Student: Which surface of the target, a pyridoxamine 5'-phosphate oxidase family protein from Actinomycetota, does this nanobody cover? Here are the sequences.

Target: MTARLLSAAECRRLLAEAVVGRVAFTDRALPAIAAVPCRLTPTGDLLLTVPGGSRLAGAMHDAVVAFQVDDLAQGWTVTVVGEVRDVEPAGTGRAEGPGPAADDDAVVVALSIDVLQGQATGPLRQAPR

Starting nanobody: QVQLQESGGGLVQPGGSLRLSCAASGSNFSIMEMGWYRQAPGKQRELVAAITSGGITNYADSVKGRFTISRDNAKNTVYLQMNSLKPEDTAVYYCTALIRRTGKEYWGQGTQVTVSS

This is the structural model for those sequences.
Amino acid sequence: MTARLLSAAECRRLLAEAVVGRVAFTDRALPAIAAVPCRLTPTGDLLLTVPGGSRLAGAMHDAVVAFQVDDLAQGWTVTVVGEVRDVEPAGTGRAEGPGPAADDDAVVVALSIDVLQGQATGPLRQAPR
Amino acid sequence: QVQLQESGGGLVQPGGSLRLSCAASGSNFSIMEMGWYRQAPGKQRELVAAITSGGITNYADSVKGRFTISRDNAKNTVYLQMNSLKPEDTAVYYCTALIRRTGKEYWGQGTQVTVSS
Repeated sequence: MTARLLSAAECRRLLAEAVVGRVAFTDRALPAIAAVPCRLTPTGDLLLTVPGGSRLAGAMHDAVVAFQVDDLAQGWTVTVVGEVRDVEPAGTGRAEGPGPAADDDAVVVALSIDVLQGQATGPLRQAPR
Repeated sequence: QVQLQESGGGLVQPGGSLRLSCAASGSNFSIMEMGWYRQAPGKQRELVAAITSGGITNYADSVKGRFTISRDNAKNTVYLQMNSLKPEDTAVYYCTALIRRTGKEYWGQGTQVTVSS
């Protein structure tokens, strides 16, 4: 039952396979956790999809949050701490009317990867493509 | 919907250069995060290079210093300049587009790059 620390490269590979994780945030001075769909972009930004108008969307605005993905069967966890940002990267001219969000009630935000830490209890399995 | 058309692949000798192009249509190119992936026979598909709408780039370690991704928003085109090519660069190269706001990802049909003497 000895866990080992994962390298940054291993953590990013596991994040790249993840489709859902749990965000920990502060809501009216209390800790809260919500499961959200996620995606690591090819340029290394972590995108989270949150319900529009939700308490989560409001609480995350300009906040520092924690985000975790895991796989209990393979025995690993990866944790990110970062700042919630606009989904569009800085330095981009204001995008002209892009297509709709993932749905009418969803908002996509970016999470900077300021802290990245992971651990595993055994060798990592290769994911299919 | 978004359509991506690659061009510029071919046969080249080791140490040579190629420039891949990918023209995008069907949506606003200025919001697309563009990328190149490759897949060699019997290997998993891997990221080669990516570029955000704002020009921030990411490269696989195996190509850093040899490959350069760039984009021309006026031409709705992303490029991959490949220098100092090696036989291990032989693969089908796929252009991709990601629209961050929707999470939708699009793939081209691929172009073959073969590095052999």

Tutor: It covers a patch of strands and adjoining loops, notably target residues R39 to T43, D45, L47 and V87 to P89. Numbering runs sequentially along each chain, without an antibody scheme. All structures and binding effects here are computed, and none has been tested experimentally.

Student: Substitutions are always in the nanobody, then. What does I51Q+N58S do in CDR2? I51 grazes target T43, while N58 rests on it and hydrogen-bonds to the backbone of target P42.

Tutor: The pair is predicted to impair binding severely, and no reliable pose emerges. Serine may be too short to reach that backbone, though the glutamine could also be responsible.

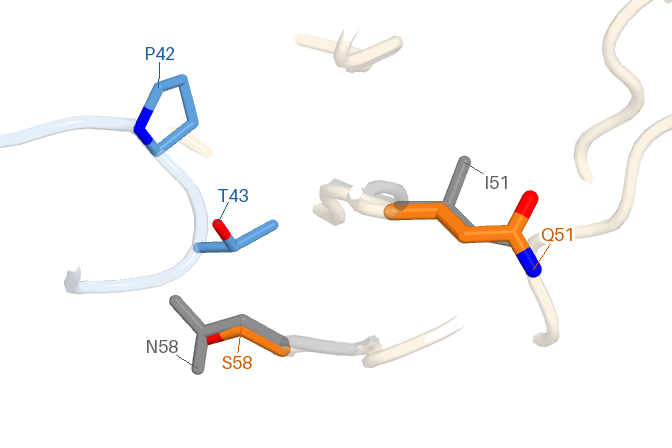
I51Q+N58S overlaid on the starting pose near target P42 and T43, with old side chains gray, new ones orange and target residues blue. These views use one predicted model apiece and draw its polar contacts as dashes; only those that persist from model to model count as bonds in the text.

Student: How about L98I in CDR3, where leucine lies against target T41?

Tutor: Computed binding goes down sharply. Isoleucine only brushes target R39, T41, P42 and L47, and binder R100 loses its hydrogen bond to target T43. Branching closer to the backbone probably spoils the fit, despite the similar hydrophobicity.

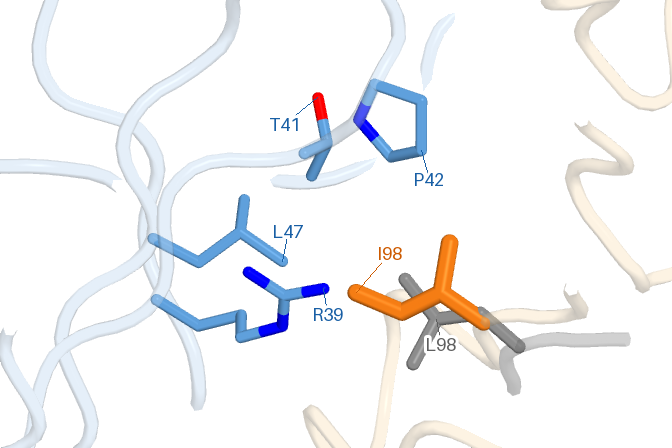
L98I beside target R39, T41, P42 and L47.

Student: And R100K+R101D in CDR3? R100 forms a salt bridge with target D45, hydrogen-bonds to T43 and the V87 backbone, and packs against L47, V87 and P89. R101 sits near the like-charged target R94.

Tutor: This is predicted to be strongly deleterious, with no dependable pose. Lysine keeps the charge but probably cannot bond in as many directions as arginine. The aspartate's share is unknown.

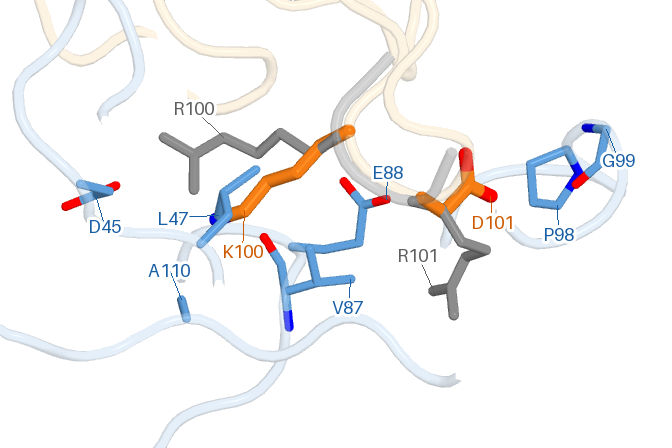
R100K+R101D overlaid on the starting pose near target D45, L47 and V87.

Student: What about T52A+S53G in CDR2? T52 rests against target T43 and P89, and S53 skims target E88, P89 and T92.

Tutor: It is predicted to improve binding and becomes the current lead. Both new residues touch the target only lightly, but binder I31 now packs against target T92, and binder R101 against target V87. Smaller residues may let the loops settle closer, though neither substitution can take the credit alone.

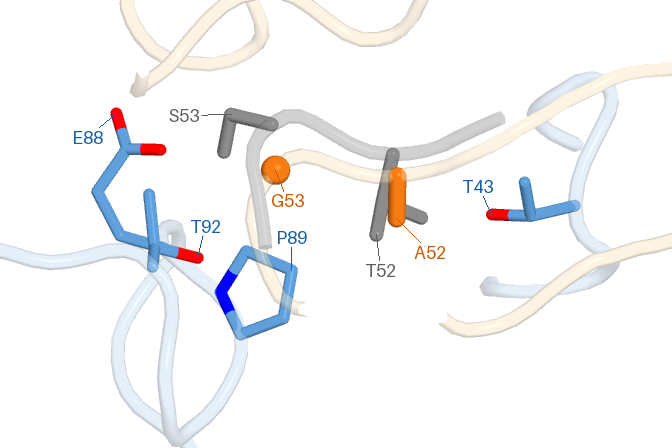
T52A+S53G with target T43, E88, P89 and T92.

Student: From that lead, what does G53A do? The glycine lightly touches target G91 and T92.

Tutor: Computed binding goes down, so glycine stays. Alanine finds no lasting contact, binder I31 leaves target T92, and binder R100 leaves target P89. The loop may need glycine's backbone freedom or its small size.

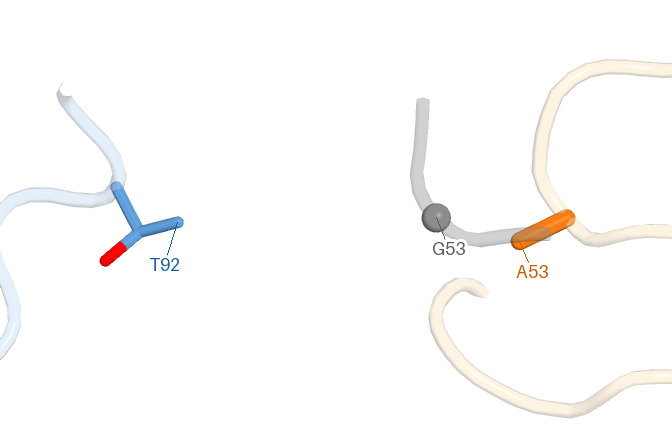
G53A near target T92.

Student: And A52H, where alanine just grazes target T43 and P89?

Tutor: That is predicted to be beneficial, making it the current lead, with G53 retained. Histidine packs against both residues, its ring plausibly filling space that alanine leaves empty. Binder I31 moves from target T92 to E88, and the backbone of binder G103 gains a hydrogen bond to target R39, although binder L98 stops packing there.

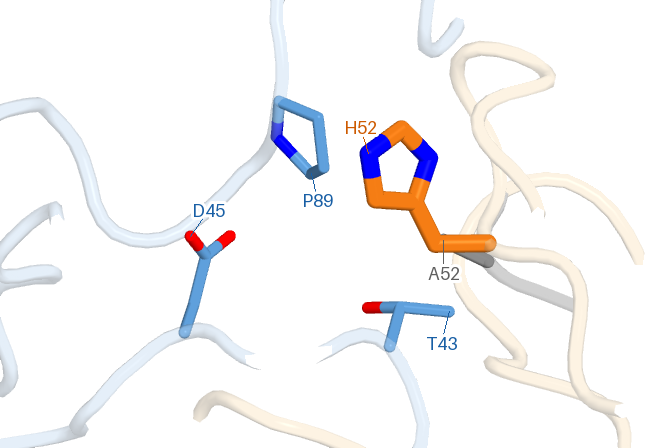
A52H with target T43, D45 and P89.

Student: What happens with L98K+T102N in CDR3? L98 sits on target T41, and T102 has no consistent partner.

Tutor: Computed binding goes down steeply, and the pose is uncertain. Lysine would put a charge into a packed site near the positive target R39, a plausible cost, but the asparagine may contribute.

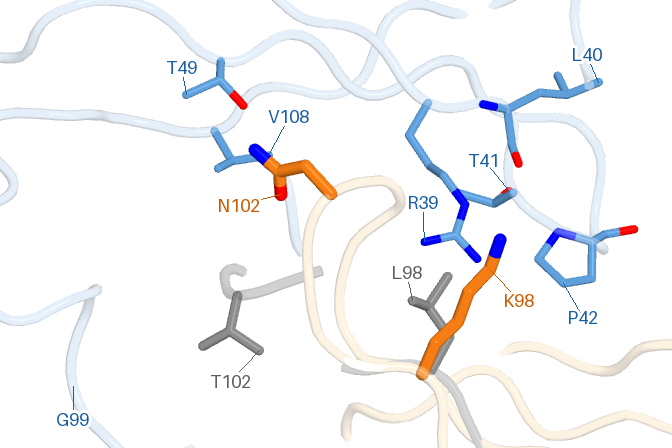
L98K+T102N overlaid on the lead's pose near target R39, T41 and P42.

Student: And G53N+L98W? G53 skims target G91 and T92, while L98 contacts target T41.

Tutor: The variant is predicted to impair binding. Asparagine packs against target T92, and tryptophan spreads over target R39, T41, P42 and L47. Binder H52 gains a hydrogen bond to target E88 but leaves T43, and binder E105 loses its salt bridge with target R39. The added bulk seems to displace useful contacts, though either substitution could be the cause.

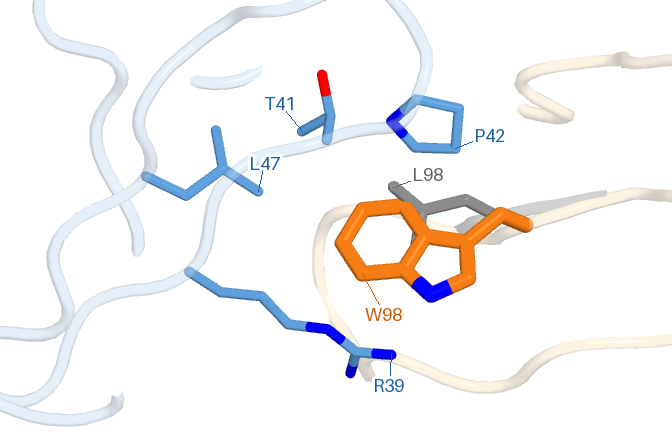
L98W with target R39, T41, P42 and L47.

Student: What about R100Y? The arginine bridges to target D45 and also contacts T43, L47, V87 and P89.

Tutor: It is predicted to be highly deleterious. Tyrosine hydrogen-bonds to target T41, T43 and D45 and packs against L47 and V87, but the salt bridge is gone and the pose shifts. Binder E33 loses its bond to target T41, and binder H52 leaves target P89. Neutral hydrogen bonds apparently cannot replace arginine's charge and reach.

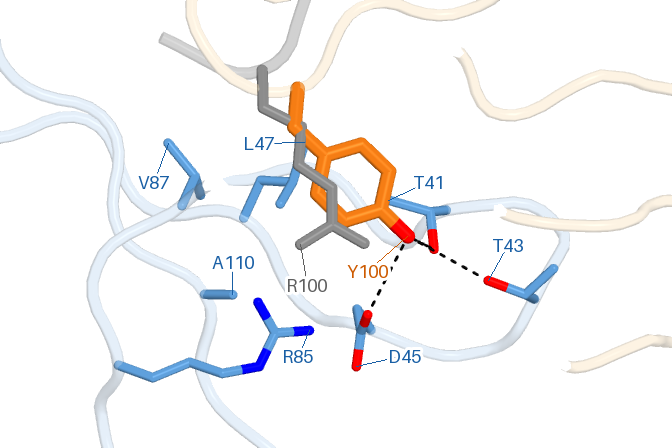
R100Y among target T41, T43, D45, L47 and V87.

Student: How does E33Y+N58Q fare? E33, in CDR1, hydrogen-bonds to target T41 and to both the side chain and backbone of T43. N58 bonds to the target P42 backbone.

Tutor: Computed binding goes down heavily, without a trustworthy pose. Tyrosine is unlikely to reproduce a carboxylate's bonds, and glutamine may overreach, but their effects cannot be separated.

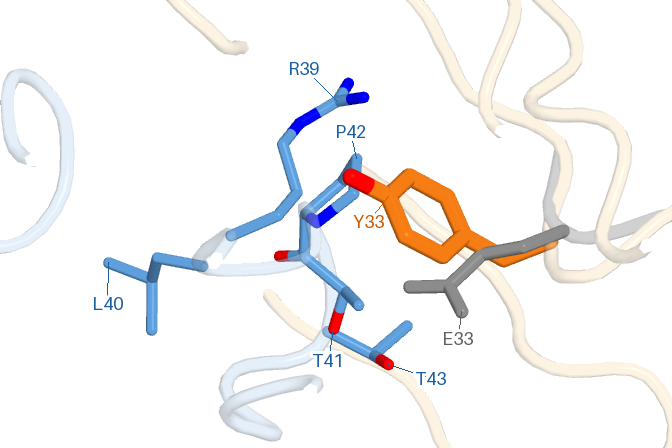
E33Y overlaid on the lead's pose near target T41, P42 and T43.

Student: And H52Y+I56E in CDR2? H52 lies against target T43 and P89, and I56 brushes target T43.

Tutor: The predictions indicate greatly impaired binding and no settled pose. Tyrosine could be too large for histidine's space, or the glutamate could be repelled by acidic target residues such as D45.

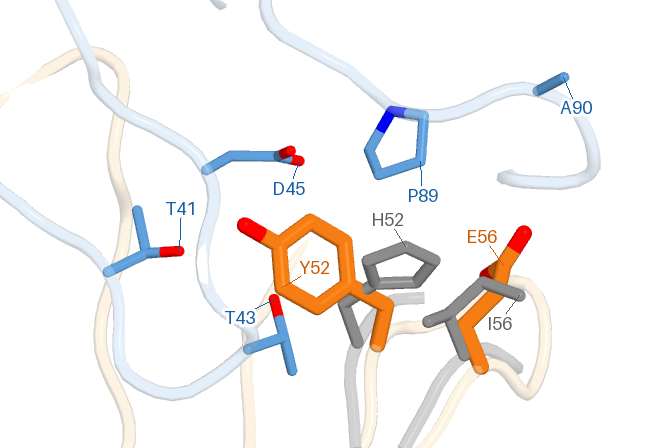
H52Y+I56E overlaid on the lead's pose near target T43, D45 and P89.

Student: What of S27R+R100Q? S27, in CDR1, makes no regular contact, whereas R100 has its network around target D45.

Tutor: This is predicted to be very deleterious, and the nanobody cannot be placed reliably. Glutamine is shorter than arginine and cannot form the salt bridge. That is the likelier cause, given R100Y, although S27R is not isolated.

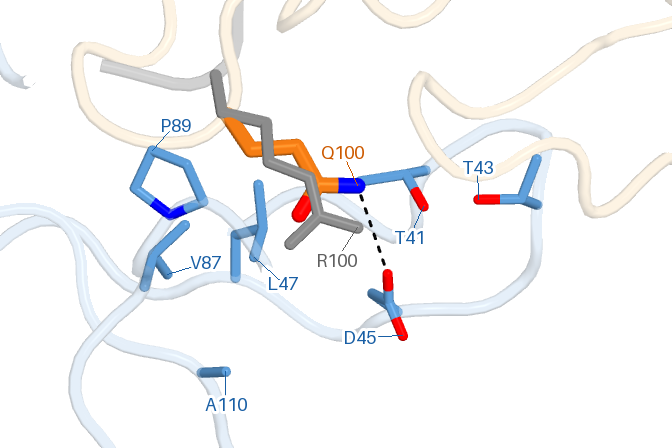
R100Q near target T43, D45, L47 and V87.

Student: And L98I+T102H? The leucine contacts target T41, and the threonine has no stable contact.

Tutor: Computed binding goes down by a wide margin. Isoleucine packs against target P42 instead of T41, and histidine merely grazes target G99 and A102. L98I is costly by itself, so it could account for the loss.

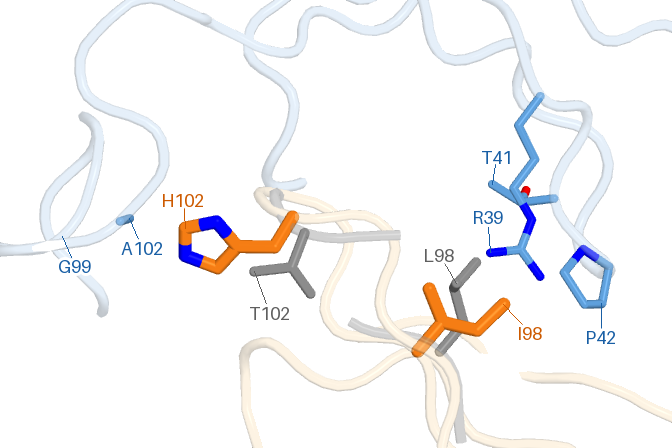
L98I+T102H with target T41, P42, G99 and A102.

Student: What does E33S do, given the glutamate's hydrogen bonds to target T41 and T43?

Tutor: It is predicted to impair binding drastically, leaving no credible pose. This single substitution shows how much the model depends on E33. Serine is polar, but probably too short to span both threonines, and it lacks the charge.

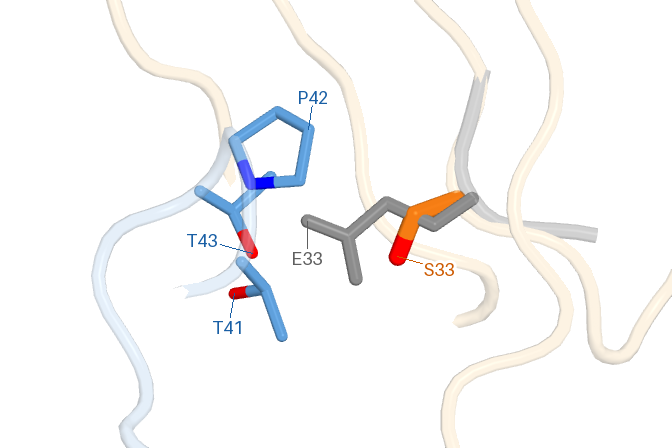
E33S overlaid on the lead's pose near target T41, P42 and T43.

Student: And E33S+R101K? E33 bonds to those threonines, while R101 leans on target V87.

Tutor: Computed binding again goes far down, with the pose unresolved. Lysine offers no evident rescue, and because E33S alone has this effect, we learn little about binder position 101.

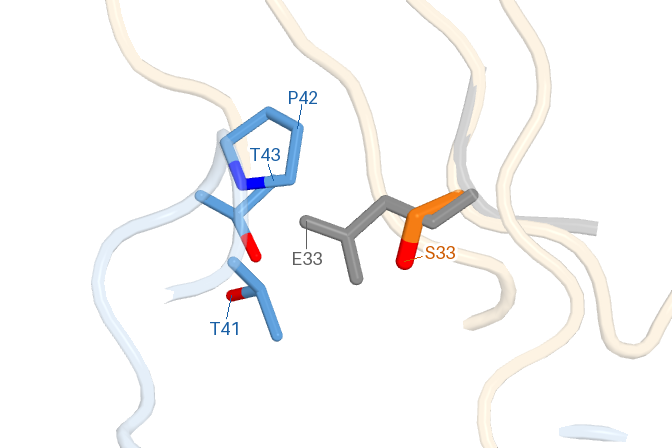
E33S overlaid on the lead's pose beside target T41, P42 and T43.

Student: What about G54K in CDR2? The glycine lightly touches target P89, A90 and T92.

Tutor: It is predicted to be markedly deleterious. Lysine makes no persistent target contact, so the contacts hardly explain so large a loss. Perhaps this turn needs a backbone shape that glycine adopts most easily.

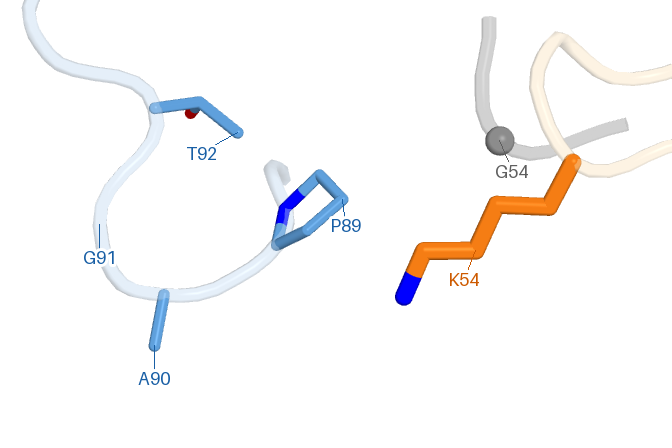
G54K near target P89, A90, G91 and T92.

Student: And E33P+I56F? E33 hydrogen-bonds to target T41 and T43, and I56 just reaches target T43.

Tutor: Together they are predicted to impair binding greatly, and no convincing pose appears. Proline's side chain cannot make glutamate's hydrogen bonds, which fits the other E33 variants. The phenylalanine's effect remains unknown.

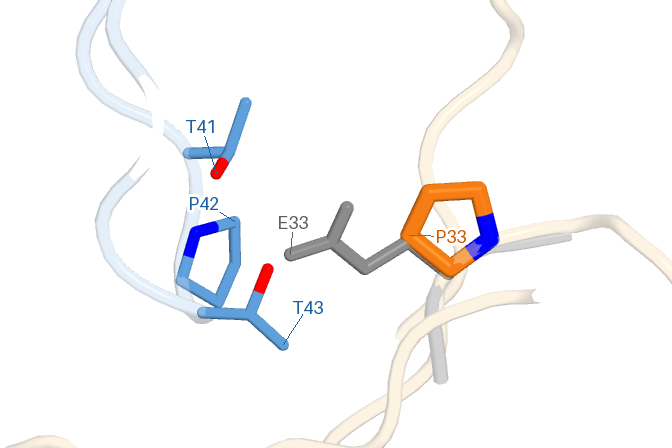
E33P overlaid on the lead's pose near target T41, P42 and T43.

Student: Which design comes out best overall?

Tutor: The current lead, which differs from the start by T52H+S53G. Its predicted binding is far better than the starting design's, and its interface is modelled with confidence.

Final nanobody: QVQLQESGGGLVQPGGSLRLSCAASGSNFSIMEMGWYRQAPGKQRELVAAIHGGGITNYADSVKGRFTISRDNAKNTVYLQMNSLKPEDTAVYYCTALIRRTGKEYWGQGTQVTVSS

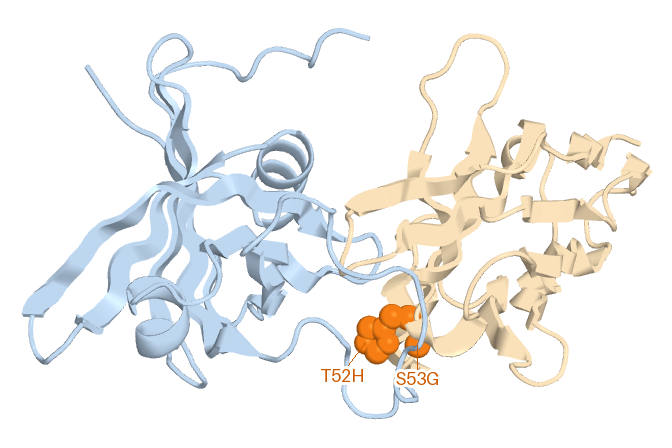
The whole final complex, with the target pale blue, the binder pale orange and side chains that differ from the start as orange spheres.

Student: So what does this target want from a binder?

Tutor: The predictions favor two charged anchors: binder E33, hydrogen-bonding to target T41 and T43, and binder R100, pairing with target D45 while lying across L47, V87 and P89. Around them, they favor leucine at binder position 98 against target T41, histidine at 52 against target T43 and P89, and glycines at 53 and 54.

Binder N58 bonds to the backbone of target P42, binder framework residues L47 and A50 pack against that proline, and binder G103 and E105 hold target R39. These roles rest mainly on modelled contacts, since no variant isolates them.

The predictions argue against replacing either anchor, adding side chains at the two glycines, or changing the shape of binder L98. Even a similar side chain, or one that makes new contacts, can lower computed binding when the surrounding fit is disturbed.